Shaping a nanobody to the strands and loops of a DUF3892 domain

Burying a nonpolar side chain sheds ordered water, whereas burying a polar one is costly unless it finds a partner. This site posed both problems, since its strands and loops set aromatic rings, prolines and leucines among amides and positive charges. The target was a DUF3892 domain-containing protein from the unclassified Parcubacteria group, possibly one domain of a longer chain, and the binder was a nanobody. All structures and binding outcomes here were computed, and none was measured experimentally.

Target sequence: MAVRITEIAPKITPRPENVVVAHSSIQNFKWVNEQTLQTGVSSLPVMFDWIVNKKGQAFVKIGNNLPVPVFGTVAPTGQQYLRCLRNSSWSDELLELPLIIS

Starting nanobody: QVQLVESGGGLVQAGGSLRLSCAASGIISRILVMGWYRQAPGKERELVAGIFLKFPMTYYADSVKGRFTISRDNAKNTVYLQMNSLKPEDTAVYYCAADLLRSTGGLYWGQGTQVTVSS

The predicted pose of the binder on its target:
């Protein structure tokens, strides 16, 4: 099963965002199952576990570009987050996604 | 370097089918993702479908979902686009494209193959 991540959100709860790295501020992901067209919203811990431990397949597609795969990574602080990997380097396509509006 | 060679284009009646092929050669172990773009006269080139070579993931533009299928044959280093239920609006030059690991340049492109769908 593969999902395309289509939208992101920082914290859904109403409080100030104090973020250090833009990727680490993403707390929720809206996705579409590419086979069934079913959609959902999943939290960062759920998505990280699914991609890293359950070998879930995720990618993004920005504009007219070829798709880019999404992986889990861990900051030096131990914080888990998701990021795209392109050309053997982490890349920022997740930050280009629109915010979840509902 | 990578070279991409498309084939399989042609003239077909609406409702018909064509299968495009894109054979890759060169440093193919570095290919991350391949895809098909199309460009109709007077329009921008648009991504139609994409396939990762190392992950079981595919992408389709909304306009072709359910009608087109992208696939790969690893033994032949070839990616296919099966186009069914063709419509006149699918008429375009179809280009194969590849994005490589460790490349900072743009995409690699084939020469293109013409697909013409008559009503």

Residues were numbered sequentially along each chain, without an antibody numbering scheme. At the start, the binder's CDR2 loop covered the target's F59, P69 and F71, its framework met the target's N64 and L66, and CDR3 reached the target's R86 and N87. Each round altered the template, the best design up to that point.

Round 1 combined I28T in CDR1 with F55L in CDR2. I28 had no lasting target contact, while F55 lay against the target's P69 and F71. The pair was predicted to strengthen binding and became the template. T28 also lacked steady contact, and L55 kept the same partners. Elsewhere, the binder's L101 gained the target's S88 and the binder's L32 lost the target's P69. Leucine may have fitted the two rings more easily, although neither substitution could be credited alone.

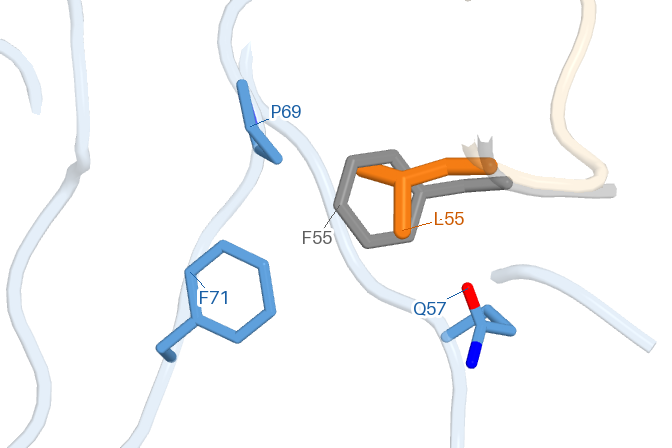
F55L beside target Q57, P69 and F71, with the old side chain gray, the new one orange and target residues blue. The close-ups each come from a single predicted structure, whose polar contacts are dashed; the text follows the consensus of the predictions, so the two can differ.

Round 2 introduced L32I in CDR1 and Y59I in CDR2. L32 only grazed the target's N87 and S88, whereas Y59 rested on the target's R4, F59 and K61. Predicted binding weakened sharply, and the template stood. The variant could not be placed reliably. Losing a ring suited to both an aromatic neighbor and long basic side chains was a plausible cause, though L32I may have contributed.

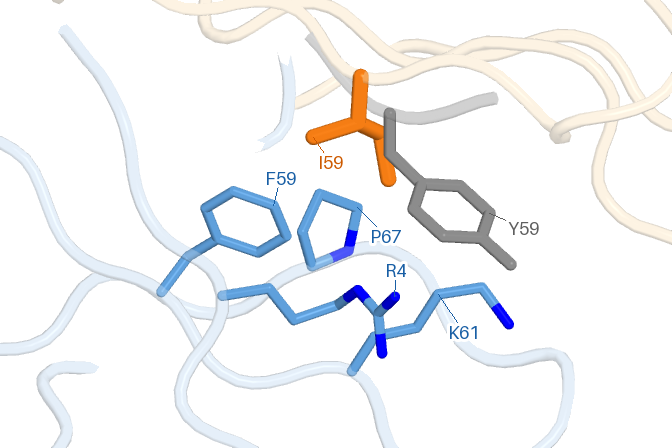
Y59I with target R4, F59, K61 and P67.

In round 3, L55F accompanied R102K in CDR3. L55 contacted the target's P69 and F71, and R102 brushed the target's N87. These substitutions were predicted to weaken binding and were dropped. F55 reached only F71, K102 had no steady partner, and the binder's L101 lost the target's S88. This agreed with a preference for leucine at 55 without isolating it.

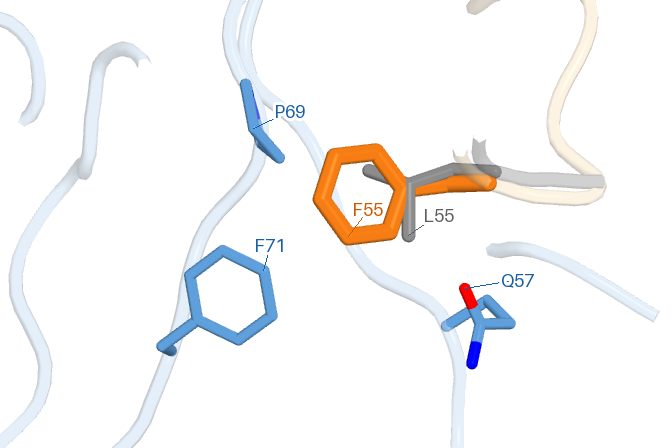
L55F with target Q57, P69 and F71.

Round 4 tested D99G in CDR3, where the aspartate formed a salt bridge with the target's R86. The substitution was predicted to weaken binding greatly and was rejected. No dependable binding arrangement emerged. Glycine removed the negative charge and probably loosened the loop, and either effect could have mattered.

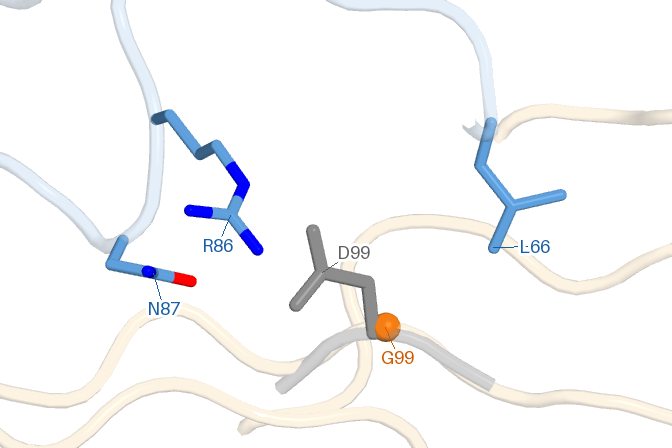
D99G, overlaid on the earlier design's pose, with target L66, R86 and N87.

Round 5 paired D99Y with L101I, also in CDR3. D99 was the charge partner of the target's R86, and L101 lay along the target's N87 and S88. Predicted binding fell steeply, leaving the template unchanged. The variant's position was uncertain. Tyrosine can stack with arginine but cannot balance its charge, which may have explained the loss, although L101I was not tested separately.

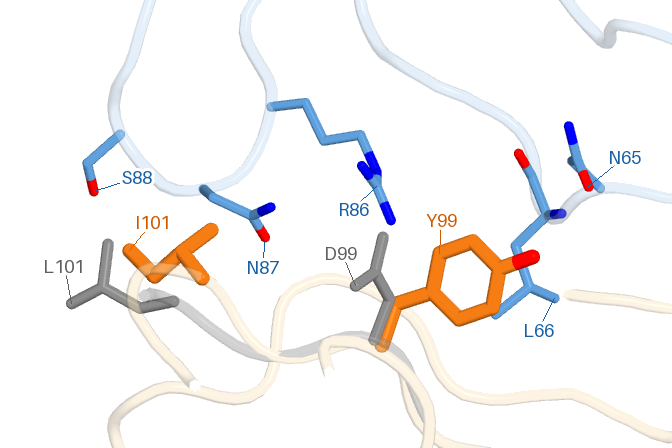
D99Y and L101I, overlaid on the earlier design's pose, with target N65, L66, R86, N87 and S88.

Round 6 made M57W in CDR2 and A98F in CDR3. M57 nestled among the target's A2, Q57, A58, F59 and P69, while A98 was at the fringe of the target's L66. The pair was predicted to weaken binding severely and was discarded. The modelled complex was unreliable. Either large, rigid ring might have crowded a space that had suited flexible methionine or tiny alanine.

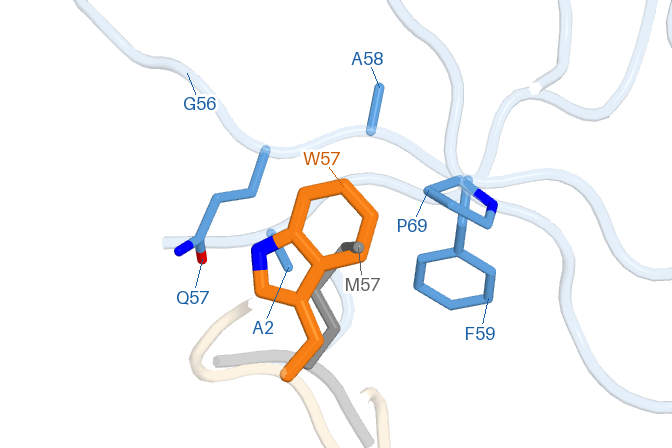
M57W with target A2, G56, Q57, A58, F59 and P69.

Round 7 tried T58D in CDR2, at a threonine that only skimmed the target's F59. Binding was predicted to be far weaker, so threonine stayed. D58 made the same marginal contact, and the contacts did not explain the result. Aspartate, which suits strands less well than threonine, may have disturbed the backbone between the binder's M57 and Y59.

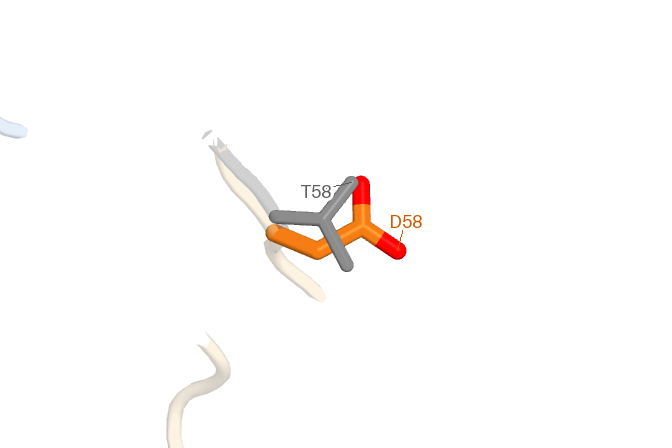
T58D, with no target residue close enough to be drawn.

Round 8 returned to the binder's salt bridge with the target's R86 through D99V. This was predicted to weaken binding greatly and was set aside. No credible placement was found. Valine is much less flexible than glycine, so the missing carboxylate offered a better common explanation than a loosened loop.

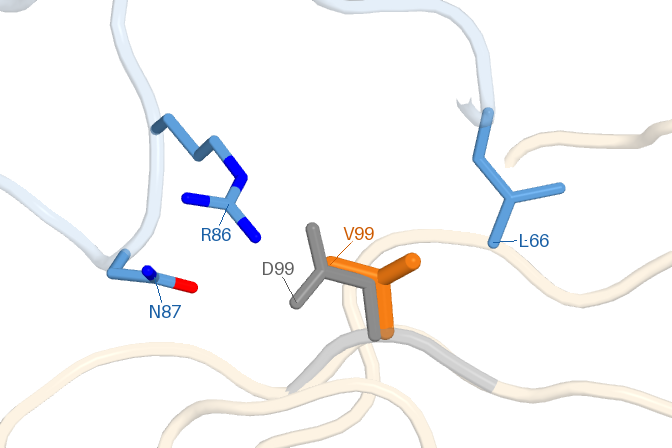
D99V, overlaid on the earlier design's pose, with target L66, R86 and N87.

Round 9 joined F52W in CDR2 with A97K in CDR3. F52 sat against the target's F59, P67, V68 and P69, and A97 lightly touched the target's L66. A large loss of binding was predicted, and neither substitution was kept. The variant had no well-defined position. Tryptophan may have been too broad for this nonpolar patch, or lysine may have been unwelcome near leucine on an already basic surface.

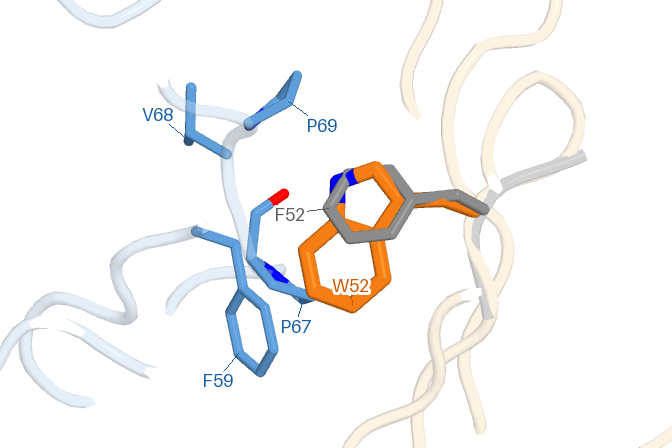
F52W, overlaid on the earlier design's pose, with target F59, P67, V68 and P69.

In round 10, D99T replaced the binder's partner for the target's R86 with threonine. The substitution was predicted to weaken binding drastically, and aspartate remained. The arrangement of the complex was again doubtful. A neutral hydroxyl apparently could not stand in for a carboxylate, consistent with every other replacement here having removed the charge.

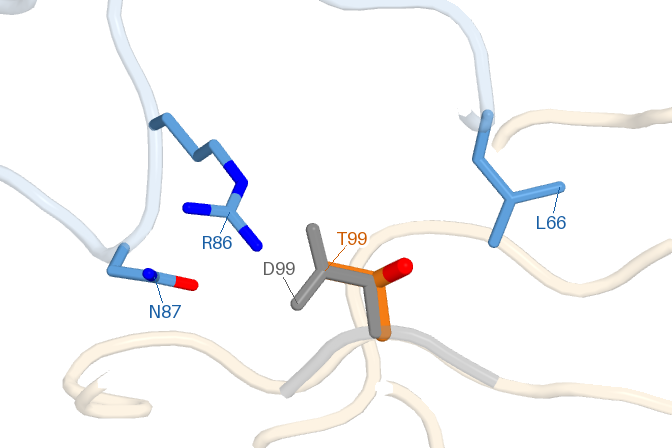
D99T, overlaid on the earlier design's pose, with target L66, R86 and N87.

Round 11 examined L101P, at the CDR3 leucine touching the target's N87 and S88. It was predicted to strengthen binding and entered the template. P101 kept N87 but gave up S88, so added contact did not account for the gain. Proline restricts the backbone and may have held CDR3 in a suitable shape close to the binder's D99.

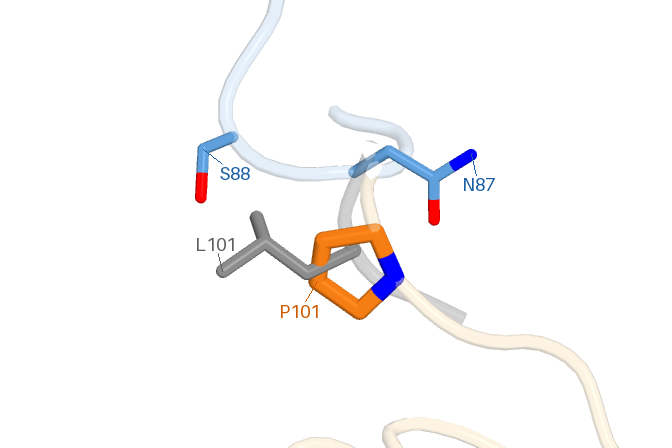
L101P with target N87 and S88.

Round 12 combined V33I in CDR1 with M57L. V33 contacted the target's L66 and P67, and M57 the target's A2, Q57, A58, F59 and P69. The pair was predicted to weaken binding substantially and was not carried forward. I33 kept its partners and the binder's Y59 gained the target's P67, but L57 retained only Q57. Branched leucine seemed unable to follow methionine's path, although V33I could not be excluded as a cause.

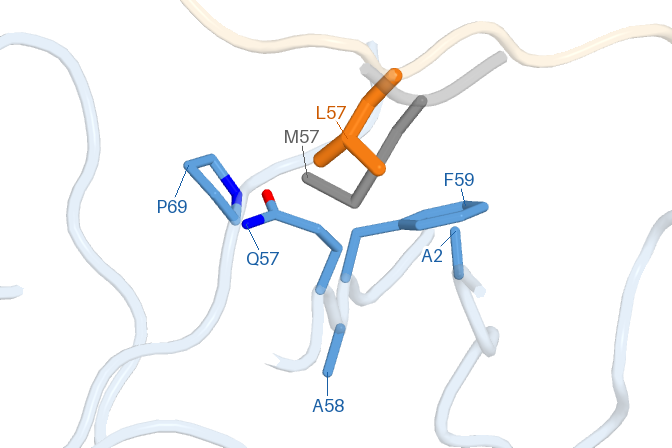
M57L with target A2, Q57, A58, F59 and P69.

Round 13 made L32H in CDR1, where leucine by then only grazed the target's N87. Stronger binding was predicted, and the variant became the template. H32 settled against N87 and formed a hydrogen bond with the target's S88. Its flat, polar ring probably suited this loop because it offered both a contact surface and a hydrogen-bonding nitrogen, which leucine and isoleucine lack.

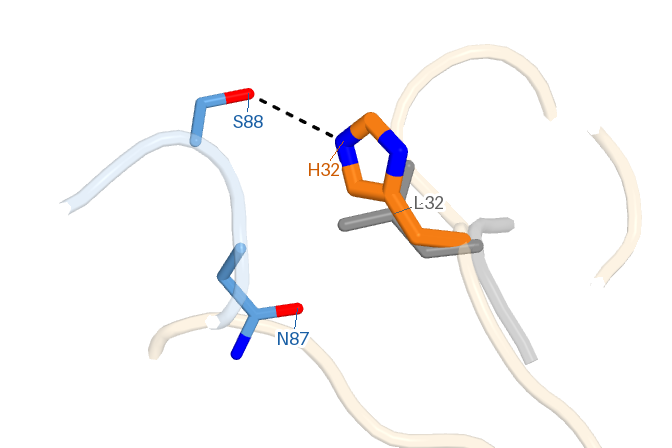
L32H with target N87 and S88.

Round 14 tested L100I in CDR3, at a leucine that brushed the target's N87. Predicted binding was essentially unchanged, and the template was retained. I100 made equally faint contact, suggesting that the position of the branch mattered little.

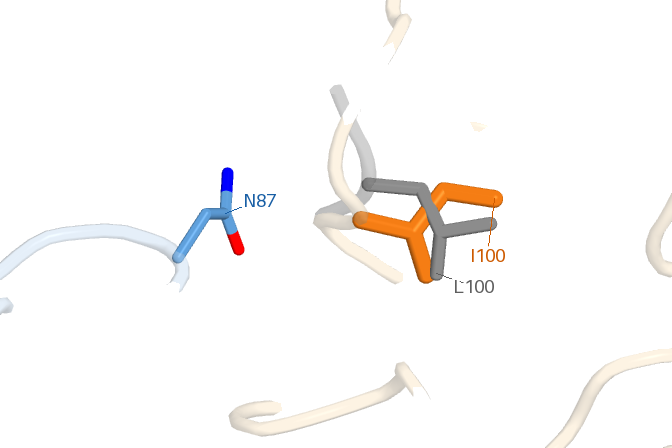
L100I with target N87.

Round 15 shortened the same binder residue, still at the edge of the target's N87, with L100V. This was predicted to leave binding about the same and was not adopted. V100 also just reached N87, so leucine's extra carbon apparently contributed little.

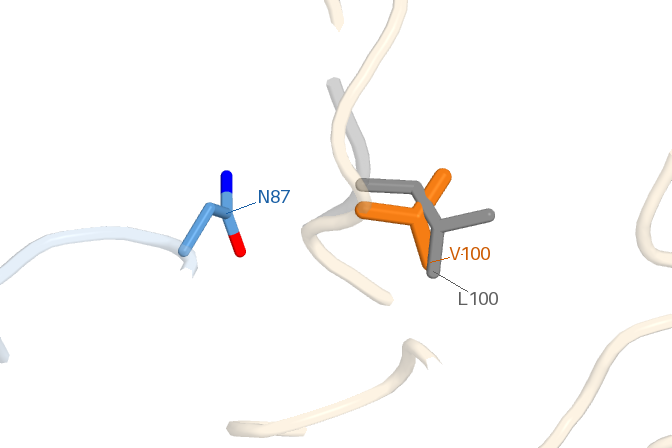
L100V with target N87.

Round 16 coupled L55F with P101A. L55 lay against the target's P69 and F71, and P101 against the target's N87. The substitutions were predicted to weaken binding, and the template was kept. Both new residues preserved those contacts, but the binder's H32 lost its hydrogen bond to the target's S88 and merely leaned against it. Relaxing CDR3 may have shifted the histidine, though the restored phenylalanine could equally have been responsible.

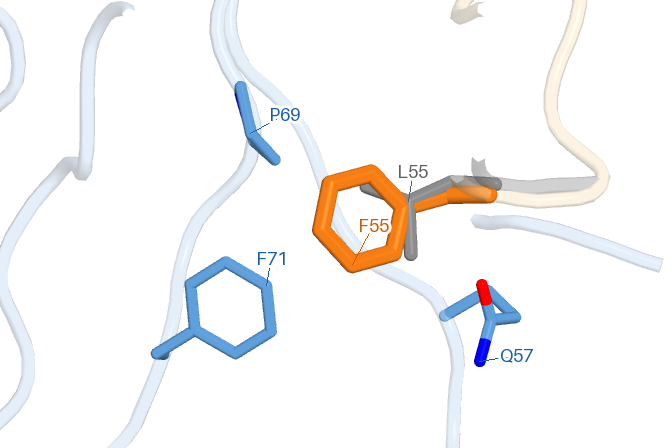
L55F with target Q57, P69 and F71.

The best design was therefore that of round 13, carrying I28T, L32H, F55L and L101P. It was predicted to bind far more strongly than the starting nanobody, with a confidently modelled interface.

Final nanobody: QVQLVESGGGLVQAGGSLRLSCAASGITSRIHVMGWYRQAPGKERELVAGIFLKLPMTYYADSVKGRFTISRDNAKNTVYLQMNSLKPEDTAVYYCAADLPRSTGGLYWGQGTQVTVSS

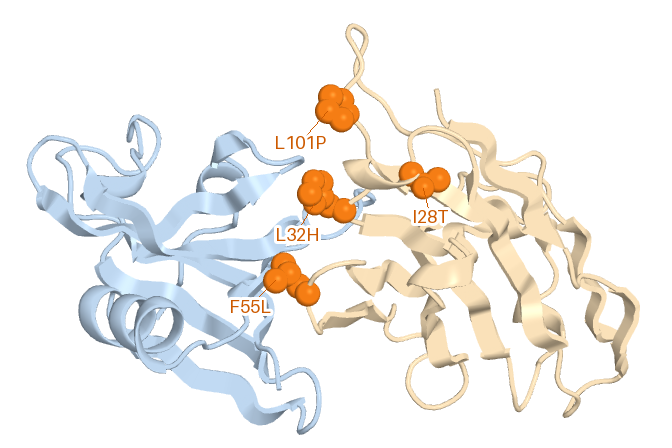
The final complex, with the target pale blue, the binder pale orange and the side chains that differ from the start as orange spheres.

Overall, the predictions favored a close nonpolar fit over the target's strands and polar partners around the target's R86 to S88. The clearest requirement was the binder's D99, which paired with the target's R86 and, in the final design, hydrogen-bonded to the target's N87. Nearby, the binder did better with a polar histidine at 32 and a rigid proline at 101, while position 100 accepted leucine, isoleucine or valine.

Across the target's F59, P69 and F71, the favored binder residues were F52, L55, flexible M57 and aromatic Y59, although the evidence came from paired substitutions. The binder's V33, Y37, L47 and L107 surrounded the target's L66, and its Y37, R45 and L47 hydrogen-bonded to the target's N64, but these framework contacts went untested. The predictions argued against removing the charge at binder position 99 or placing aspartate at 58 and, less certainly, against enlarging 52, 57, 97 or 98 or putting branched aliphatic residues at 57 or 59.